# Designing a minibinder against an Allocoleopsis response regulator

Our target was a response regulator from Allocoleopsis, with a CheY-like receiver domain and a winged-helix DNA-binding domain.

Target sequence, which may cover just one domain: MKNYSQDLKISTILVIDDNLLFLETLLELLETHGFQVIGSQSGLLGLQLAEEKMPDMIICDIRMPELNGYQVLIKLRQNSLTAKIPLIFITAKPIDQPQKVVQEMGANGYLIKPFSTTQLILTIKAQLETQ

Starting minibinder: MEEEIRRIYKKLFKALKENKAKDGSKYIEFLEKLVFIIEKFFSSGDGNEEEMIKKLEKLYEKVKKNQ

Here is the predicted structure of the unmutated complex.
């Protein structure tokens, strides 16, 4: 008999990235690895979706117009409903002051583009385990 | 950038998905290559549109041959 509490719950990942080609392709890649996915092309829509859908994890690009990834993180942490959702950044360039980003701003990690699928999946699983 | 890149991408993504049920490991391999092409092009400061188009077309041909 299947244990209801062990009924394999599918983790939902919200990806926030203004590059549509990358977003669409990354969402499909994550889906092939067994995740449910939600995509947003903007930081503002991403904030709304985070609150409405309560994903298990957020993957967020840093450089976006209007509301960048750092601003998204700050707003997520200030909202009690979303404050504990793990977030990792993805970025094309090394993060200045990565200790500040993780320790002071509350990011849970980051990946530098280009990254391998293995690196991405291992990072996601590590974050989901620490919940 | 535009319309040609988007058109090739759409053809490639459709062909990729047609292979999904037939060869799941190749589908994932091709999808990983597609992610890398997109990451590399948009991560570099001087992405070459013609070079991206060539890489997308080359991947598309590999996907079609696998069908």
């Amino acid at each position: 008999m299947k244990n209801y509490s062990q009924d394999l719950k599918i983790s939902t990942i919200l990806v926030i990235d203004d590059n549509l080609l990358f977003l669409e392709t990354l969402l499909e890649l994550l889906e092939t690895h067994g995740f449910q996915v939600i995509g947003s092309q903007s930081g503002l829509l991403g904030l709304q979706l985070a609150e409405e859908k309560m994903p298990d994890m957020i993957i967020c690009d840093i450089r976006m117009p209007e509301l960048n990834g750092y601003q998204v993180l700050i707003k997520l942490r200030q909202n009690s409903l979303t404050a504990k959702i793990p977030l990792i950044f993805i970025t094309a360039k090394p993060i200045d002051q990565p200790q500040k980003v993780v320790q002071e701003m509350g990011a849970n990690g980051y990946l530098i583009k280009p990254f391998s699928t293995t690196q991405l999946i291992l990072t996601i699983k590590a974050q989901l385990e620490t919940q | 950038m535009e319309e040609e890149i988007r058109r090739i991408y759409k053809k490639l993504f459709k062909a990729l998905k047609e292979n999904k049920a037939k060869d799941g490991s190749k589908y994932i391999e091709f999808l990983e290559k597609l992610v890398f092409i997109i990451e590399k092009f948009f991560s570099s400061g001087d992405g070459n549109e013609e070079e991206m188009i060539k890489k997308l077309e080359k991947l598309y041909e590999k996907v079609k041959k696998n069908q």

The structures and effects here were all computed, so a prediction rather than an assay settled each outcome.

## 1. R6L/F42Y

We began with the binder swaps R6L/F42Y, and predicted affinity hardly moved. Position 6, on helix 1, only grazed target L21 as either arginine or leucine. On helix 2, Y42 lay against target N19 as the phenylalanine had. Binder E39 lost its hydrogen bond to the backbone of target F115, at no evident net cost. The starting design remained our template.

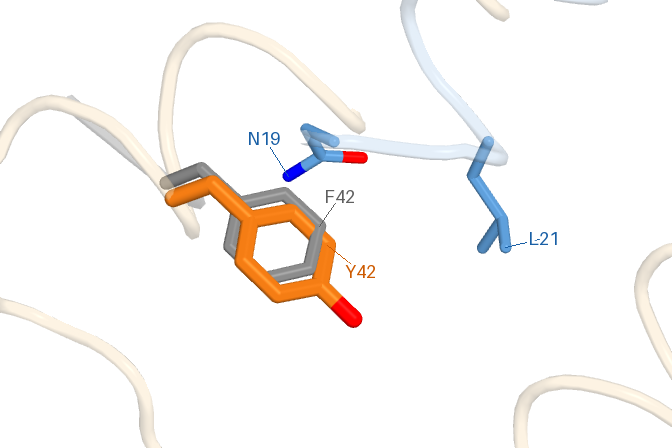
F42Y beside target N19 and L21, with the old side chain in gray, the new one in orange and target residues in blue. These views use one predicted model apiece and draw its polar contacts as dashes; the text goes by what most predictions agree on, which may be fewer bonds.

## 2. I38L/E39Q

With I38L/E39Q, both on helix 2, computed binding went up sharply. Yet L38 met the same target residues as isoleucine: L21, F22 and T25. Q39, like glutamate, rested against target F22, P114 and F115 and hydrogen-bonded to the F115 backbone. Elsewhere, binder Y9 gained a hydrogen bond to the backbone of target L21, and binder I28 reached target T32.

Perhaps a neutral amide was easier to bury among nonpolar rings, or leucine's shape seated the helix better. The swaps came together, and both went into the new template.

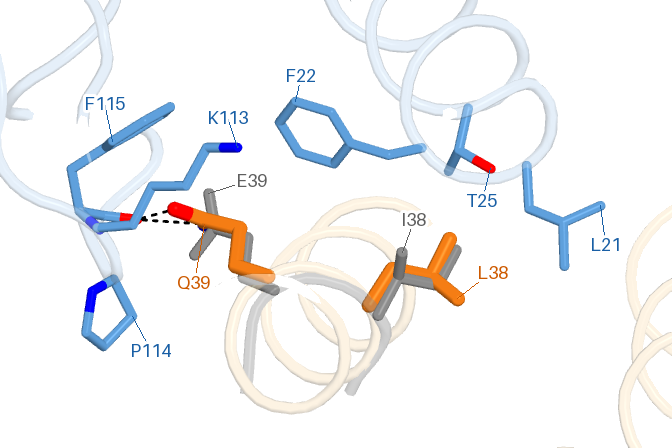
I38L and E39Q among target L21, F22, T25, P114 and F115.

## 3. Y27H/L34F/F42L

The calculation strongly disfavored Y27H/L34F/F42L. Binder Y27 had hydrogen-bonded to target E28 and leaned on both E28 and T32, whereas the shorter histidine scarcely reached them. Further along helix 2, F34 still touched target T25, while L42 kept target N19 but let go of L21. Binder Y9 also lost its hydrogen bonds to target L21 and T25. Any of these losses could have contributed, and the template stood.

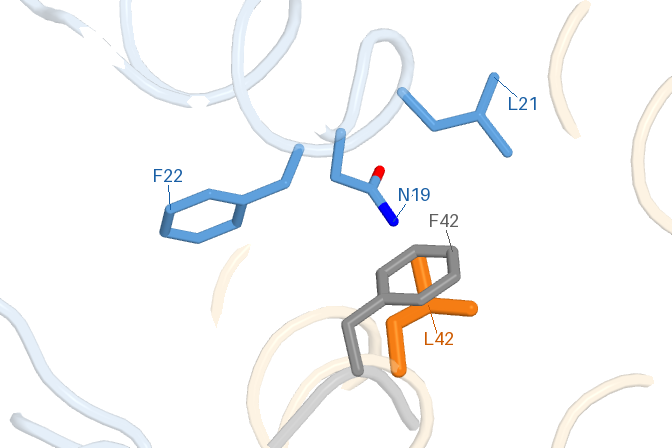
F42L near target N19, L21 and F22.

## 4. E32L/S43E

Predicted affinity fell steeply with E32L/S43E. Binder L32 kept the contact with target T117 and added L29. Binder S43 had fitted against target A92 and K113; glutamate formed a salt bridge with K113, but left A92 and came close to target D17 and D61. Repulsion from those acids may have outweighed the salt bridge. Binder Y9 also lost a hydrogen bond to target E24, and binder I28 slipped off target T32. Neither swap was kept.

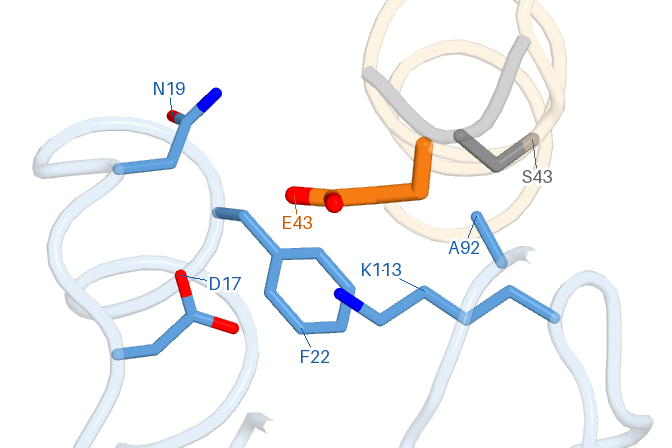
S43E with target D17, A92 and K113.

## 5. I28D/L38Y/Q39E

For I28D/L38Y/Q39E, the predicted effect was strongly negative. The binder could not be placed reliably, so we had only the old contacts to reason from. The variant put an acid where I28 had touched target T32, a bulky ring where L38 had sat among target L21, F22 and T25, and a charge back at position 39. Each was a plausible liability, and all were dropped.

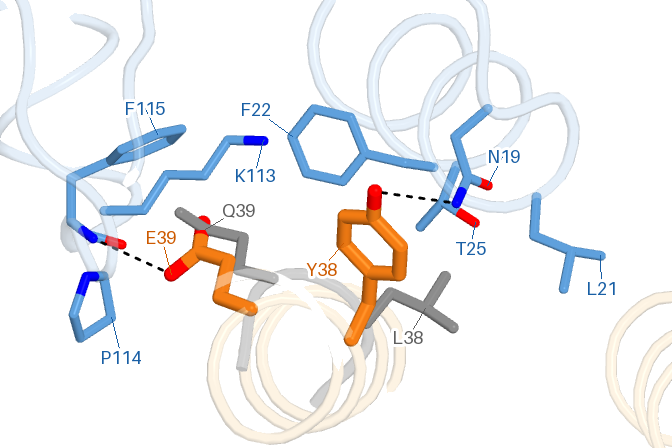
L38Y and Q39E alongside target L21, F22, T25, P114 and F115.

## 6. E32T/Q39W

Next came E32T/Q39W, and computed binding went far down. Threonine at binder position 32 hydrogen-bonded to target T117, where glutamate had simply rested. W39 still lay against target F22 and P114 but lost F115, backbone hydrogen bond included, and binder S43 came away from target A92. My reading is that the rigid indole could not reproduce glutamine's fit, although this variant did not isolate it. The template was unchanged.

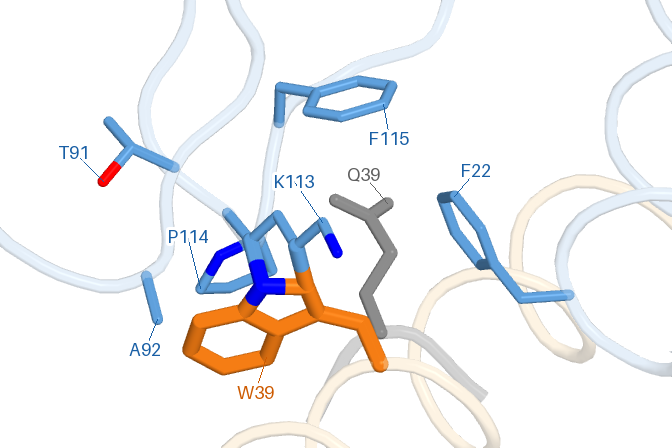
Q39W amid target F22, A92, P114 and F115.

## 7. I5V/L31R/E32S

I5V/L31R/E32S was heavily disfavored by the calculation. No trustworthy bound arrangement emerged. In the template, I5 on helix 1 had only brushed target L21, while on helix 2, L31 had nestled against target E28 and L29, and E32 against target T117. Trading that leucine for a long, charged arginine seemed a likely problem, even with a target acid nearby, but shortening E32 could also have mattered. None of the swaps went forward.

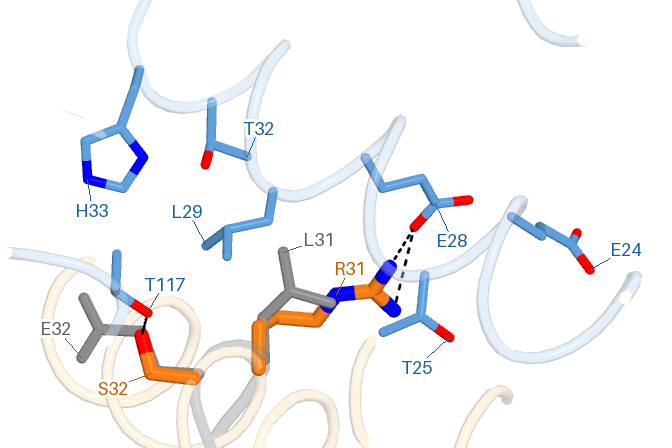
L31R and E32S with target E28, L29 and T117.

## 8. A21G/F42Y/S43T

A21G/F42Y/S43T left predicted affinity about where it was. Binder position 21, on helix 1, made no lasting target contact either way. Y42 held target N19 but not L21, and T43 preserved serine's contacts with target A92 and K113. A small, neutral hydroxyl side chain apparently sufficed at position 43. The template stayed as it was.

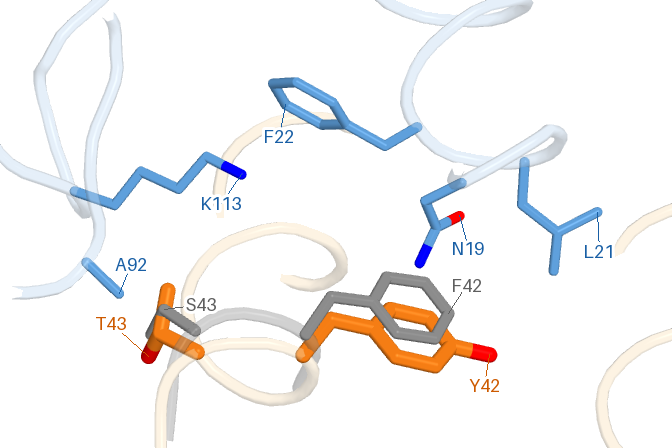
F42Y and S43T beside target N19, L21, A92 and K113.

## 9. E2K/G24Y/V35L

With E2K/G24Y/V35L, predicted affinity rose. Position 2, on helix 1, stayed out of the interface. On helix 2, Y24 reached target T32, where glycine had made no steady contact. V35 had touched target T25 and L29, and the longer leucine met target F22, T25 and L26.

Binder E32 also gained a hydrogen bond to target T117, while binder Y9 lost one to target E24 and binder L38 left target F22. Better nonpolar packing at 24, 35 or both was a reasonable explanation. This variant became the template.

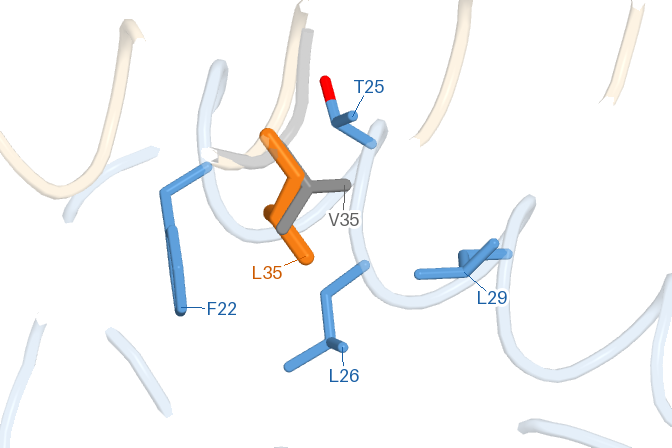
V35L among target F22, T25, L26 and L29.

## 10. K40R/S43T/G47P

The predicted effect of K40R/S43T/G47P was essentially neutral. Neither position 40 on helix 2 nor position 47 in the following loop engaged the target steadily, before or after. Binder T43 again matched serine against target A92 and K113. The interface looked much the same, and the swaps were not adopted.

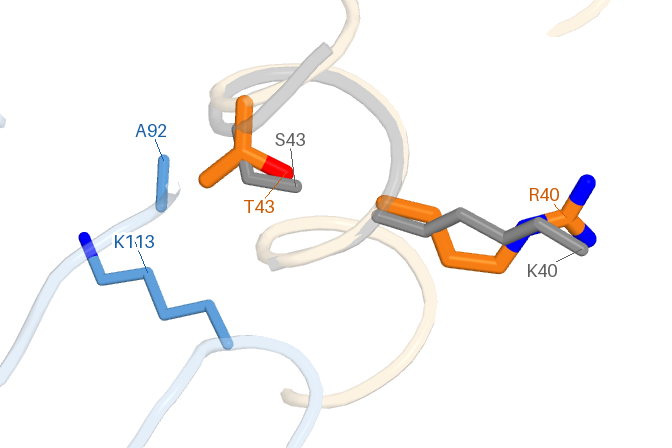
K40R and S43T shown with target A92 and K113.

## 11. K17R/F42Y

Computed binding held level with K17R/F42Y. On helix 1, K17 had only skimmed target E28, and arginine formed a salt bridge with it. Binder Y42 once more kept target N19 and lost L21. Salt bridges compete with water and often yield little, which may be why this one brought no visible gain. We continued from the same template.

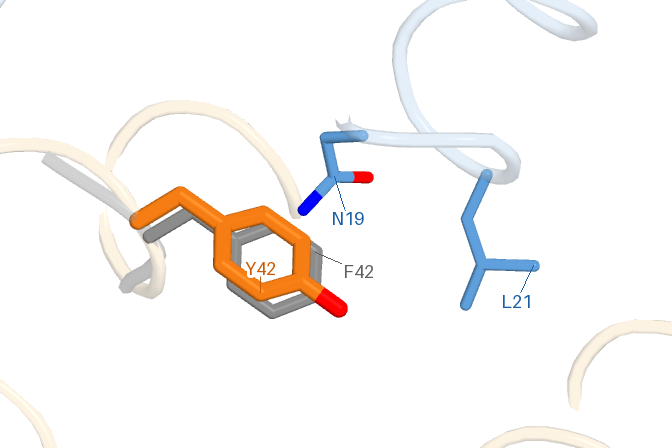
F42Y next to target N19 and L21.

## 12. Q39K/F42Y

Q39K/F42Y sent computed binding sharply down. The prediction offered no dependable placement for the binder. Since F42Y had appeared in several neutral variants, suspicion fell on Q39K. Glutamine had fitted against target F22, P114 and F115 while bonding to the F115 backbone. Lysine would bring a charge into that largely nonpolar spot without the amide's hydrogen-bonding geometry. Both swaps were discarded.

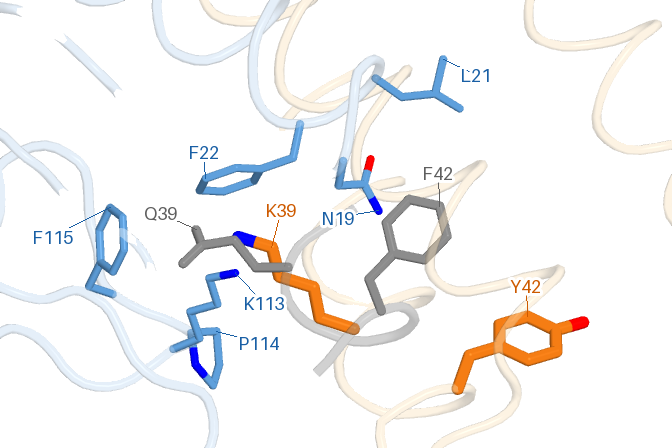
Q39K and F42Y laid onto the template's pose, with target N19, L21, F22, P114 and F115.

## 13. Y9W/K54R

The calculation neither favored nor disfavored Y9W/K54R. On helix 1, tryptophan preserved tyrosine's contact with target L21 and its hydrogen bond to target T25. It lost the bond to the L21 backbone but touched target E24, and binder F13 picked up target T25. Position 54, on helix 3, remained outside the interface. Either aromatic hydrogen-bond donor seemed to serve at position 9, and the template kept its tyrosine.

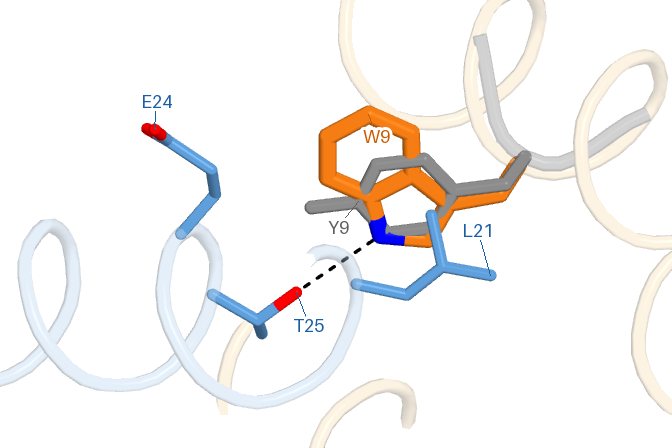
Y9W with target L21, E24 and T25.

## 14. Y9P/L34R

Predicted affinity fell a long way with Y9P/L34R. There was no credible bound structure to inspect. Proline could not supply the hydrogen bonds that binder Y9 made to target L21 and T25, and it may have distorted helix 1. On helix 2, arginine put a charge where L34 had rested on target T25. Either might have been enough, and neither was retained.

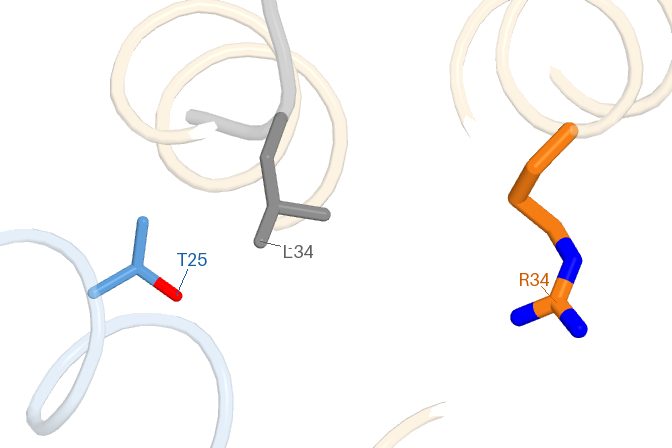
L34R laid onto the template's pose beside target T25.

## 15. Y27E/I28M/L35A

Y27E/I28M/L35A had a negative predicted effect. Binder E27 gave up tyrosine's hold on target E28 and T32, perhaps repelled by E28. Binder M28 kept target T32 and added H33, but A35 made only glancing contact where leucine had filled the space by target F22, T25 and L26. Binder E32 lost its hydrogen bond to target T117.

Binder K17, K20 and L38 gained contacts with target E28, T32 and F22, respectively. These apparently did not make up for the losses, so the template stood.

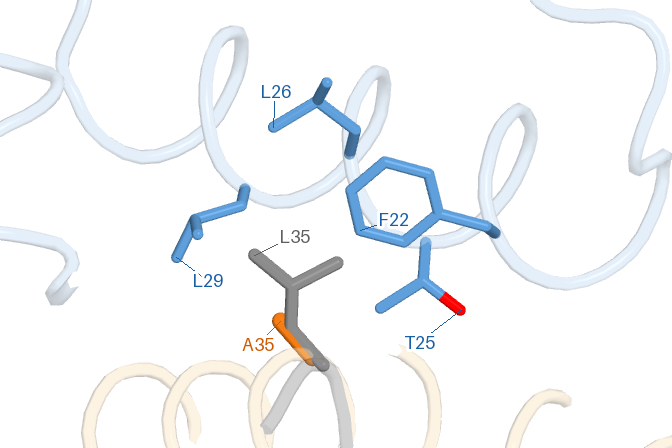
L35A facing target F22, T25, L26 and L29.

## 16. K17A/F36W

With K17A/F36W, computed binding was about the same. Alanine removed binder K17's faint contact with target E28. On helix 2, W36 kept phenylalanine's contact with target P114 and extended to F115. Position 17 thus looked permissive, and the larger ring at 36 brought no evident benefit. Neither swap was carried forward.

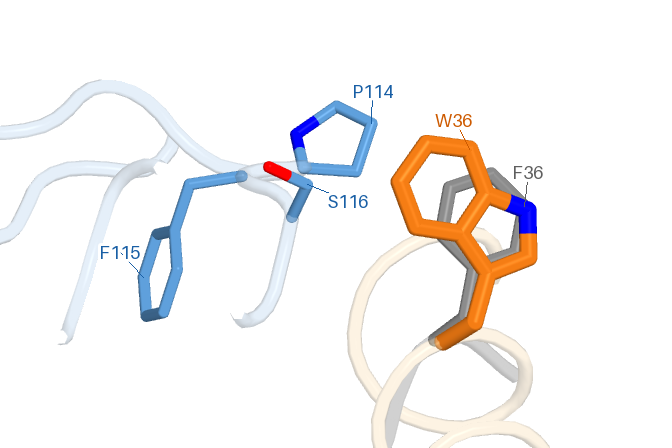
F36W beside target P114, F115 and S116.

## What the predictions favored

The best design was variant 9, carrying E2K/G24Y/V35L/I38L/E39Q relative to the start. Its predicted affinity was far higher than the starting design's, and its interface was modelled with confidence.

Final sequence: MKEEIRRIYKKLFKALKENKAKDYSKYIEFLEKLLFILQKFFSSGDGNEEEMIKKLEKLYEKVKKNQ

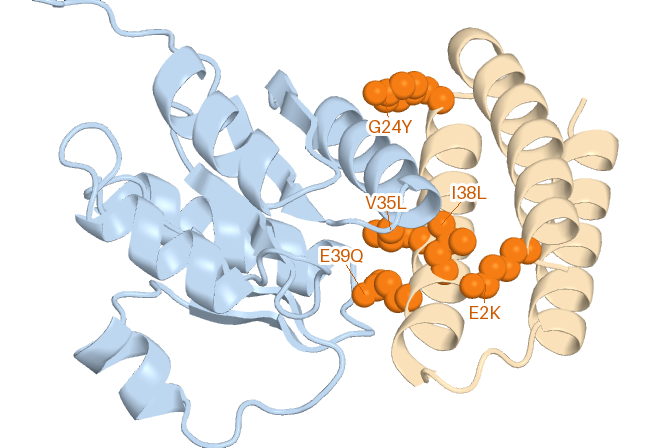
The whole final complex, with the target in pale blue, the binder in pale orange and side chains that differ from the start as orange spheres.

So what did this target want? The swaps always came in groups, so the lessons for single positions are inferences. Binder helix 2 carried most of the interface. The predictions favored leucines at 31, 34, 35 and 38 against the target helix running through L21 to L29, and a neutral glutamine at 39, tucked against target F22 and P114 and bonded to the F115 backbone.

Around that core, the favored design placed Y24, Y27 and I28 by target T32, with Y27, F13 and K20 engaging target E28. It also kept E32 on target T117; every variant that replaced this glutamate was strongly disfavored. Binder position 9 accepted tyrosine or tryptophan, 36 phenylalanine or tryptophan, 42 phenylalanine or tyrosine, and 43 serine or threonine.

The predictions went against variants that put charge into the leucine core, charge or a bulky ring at 39, proline at 9, smaller side chains at 27 and 35, or an acid at 43 near target D17 and D61. An added salt bridge or contact did not guarantee higher predicted affinity. What the calculation favored was a well-filled nonpolar core, with neutral side chains supplying the hydrogen bonds beside it.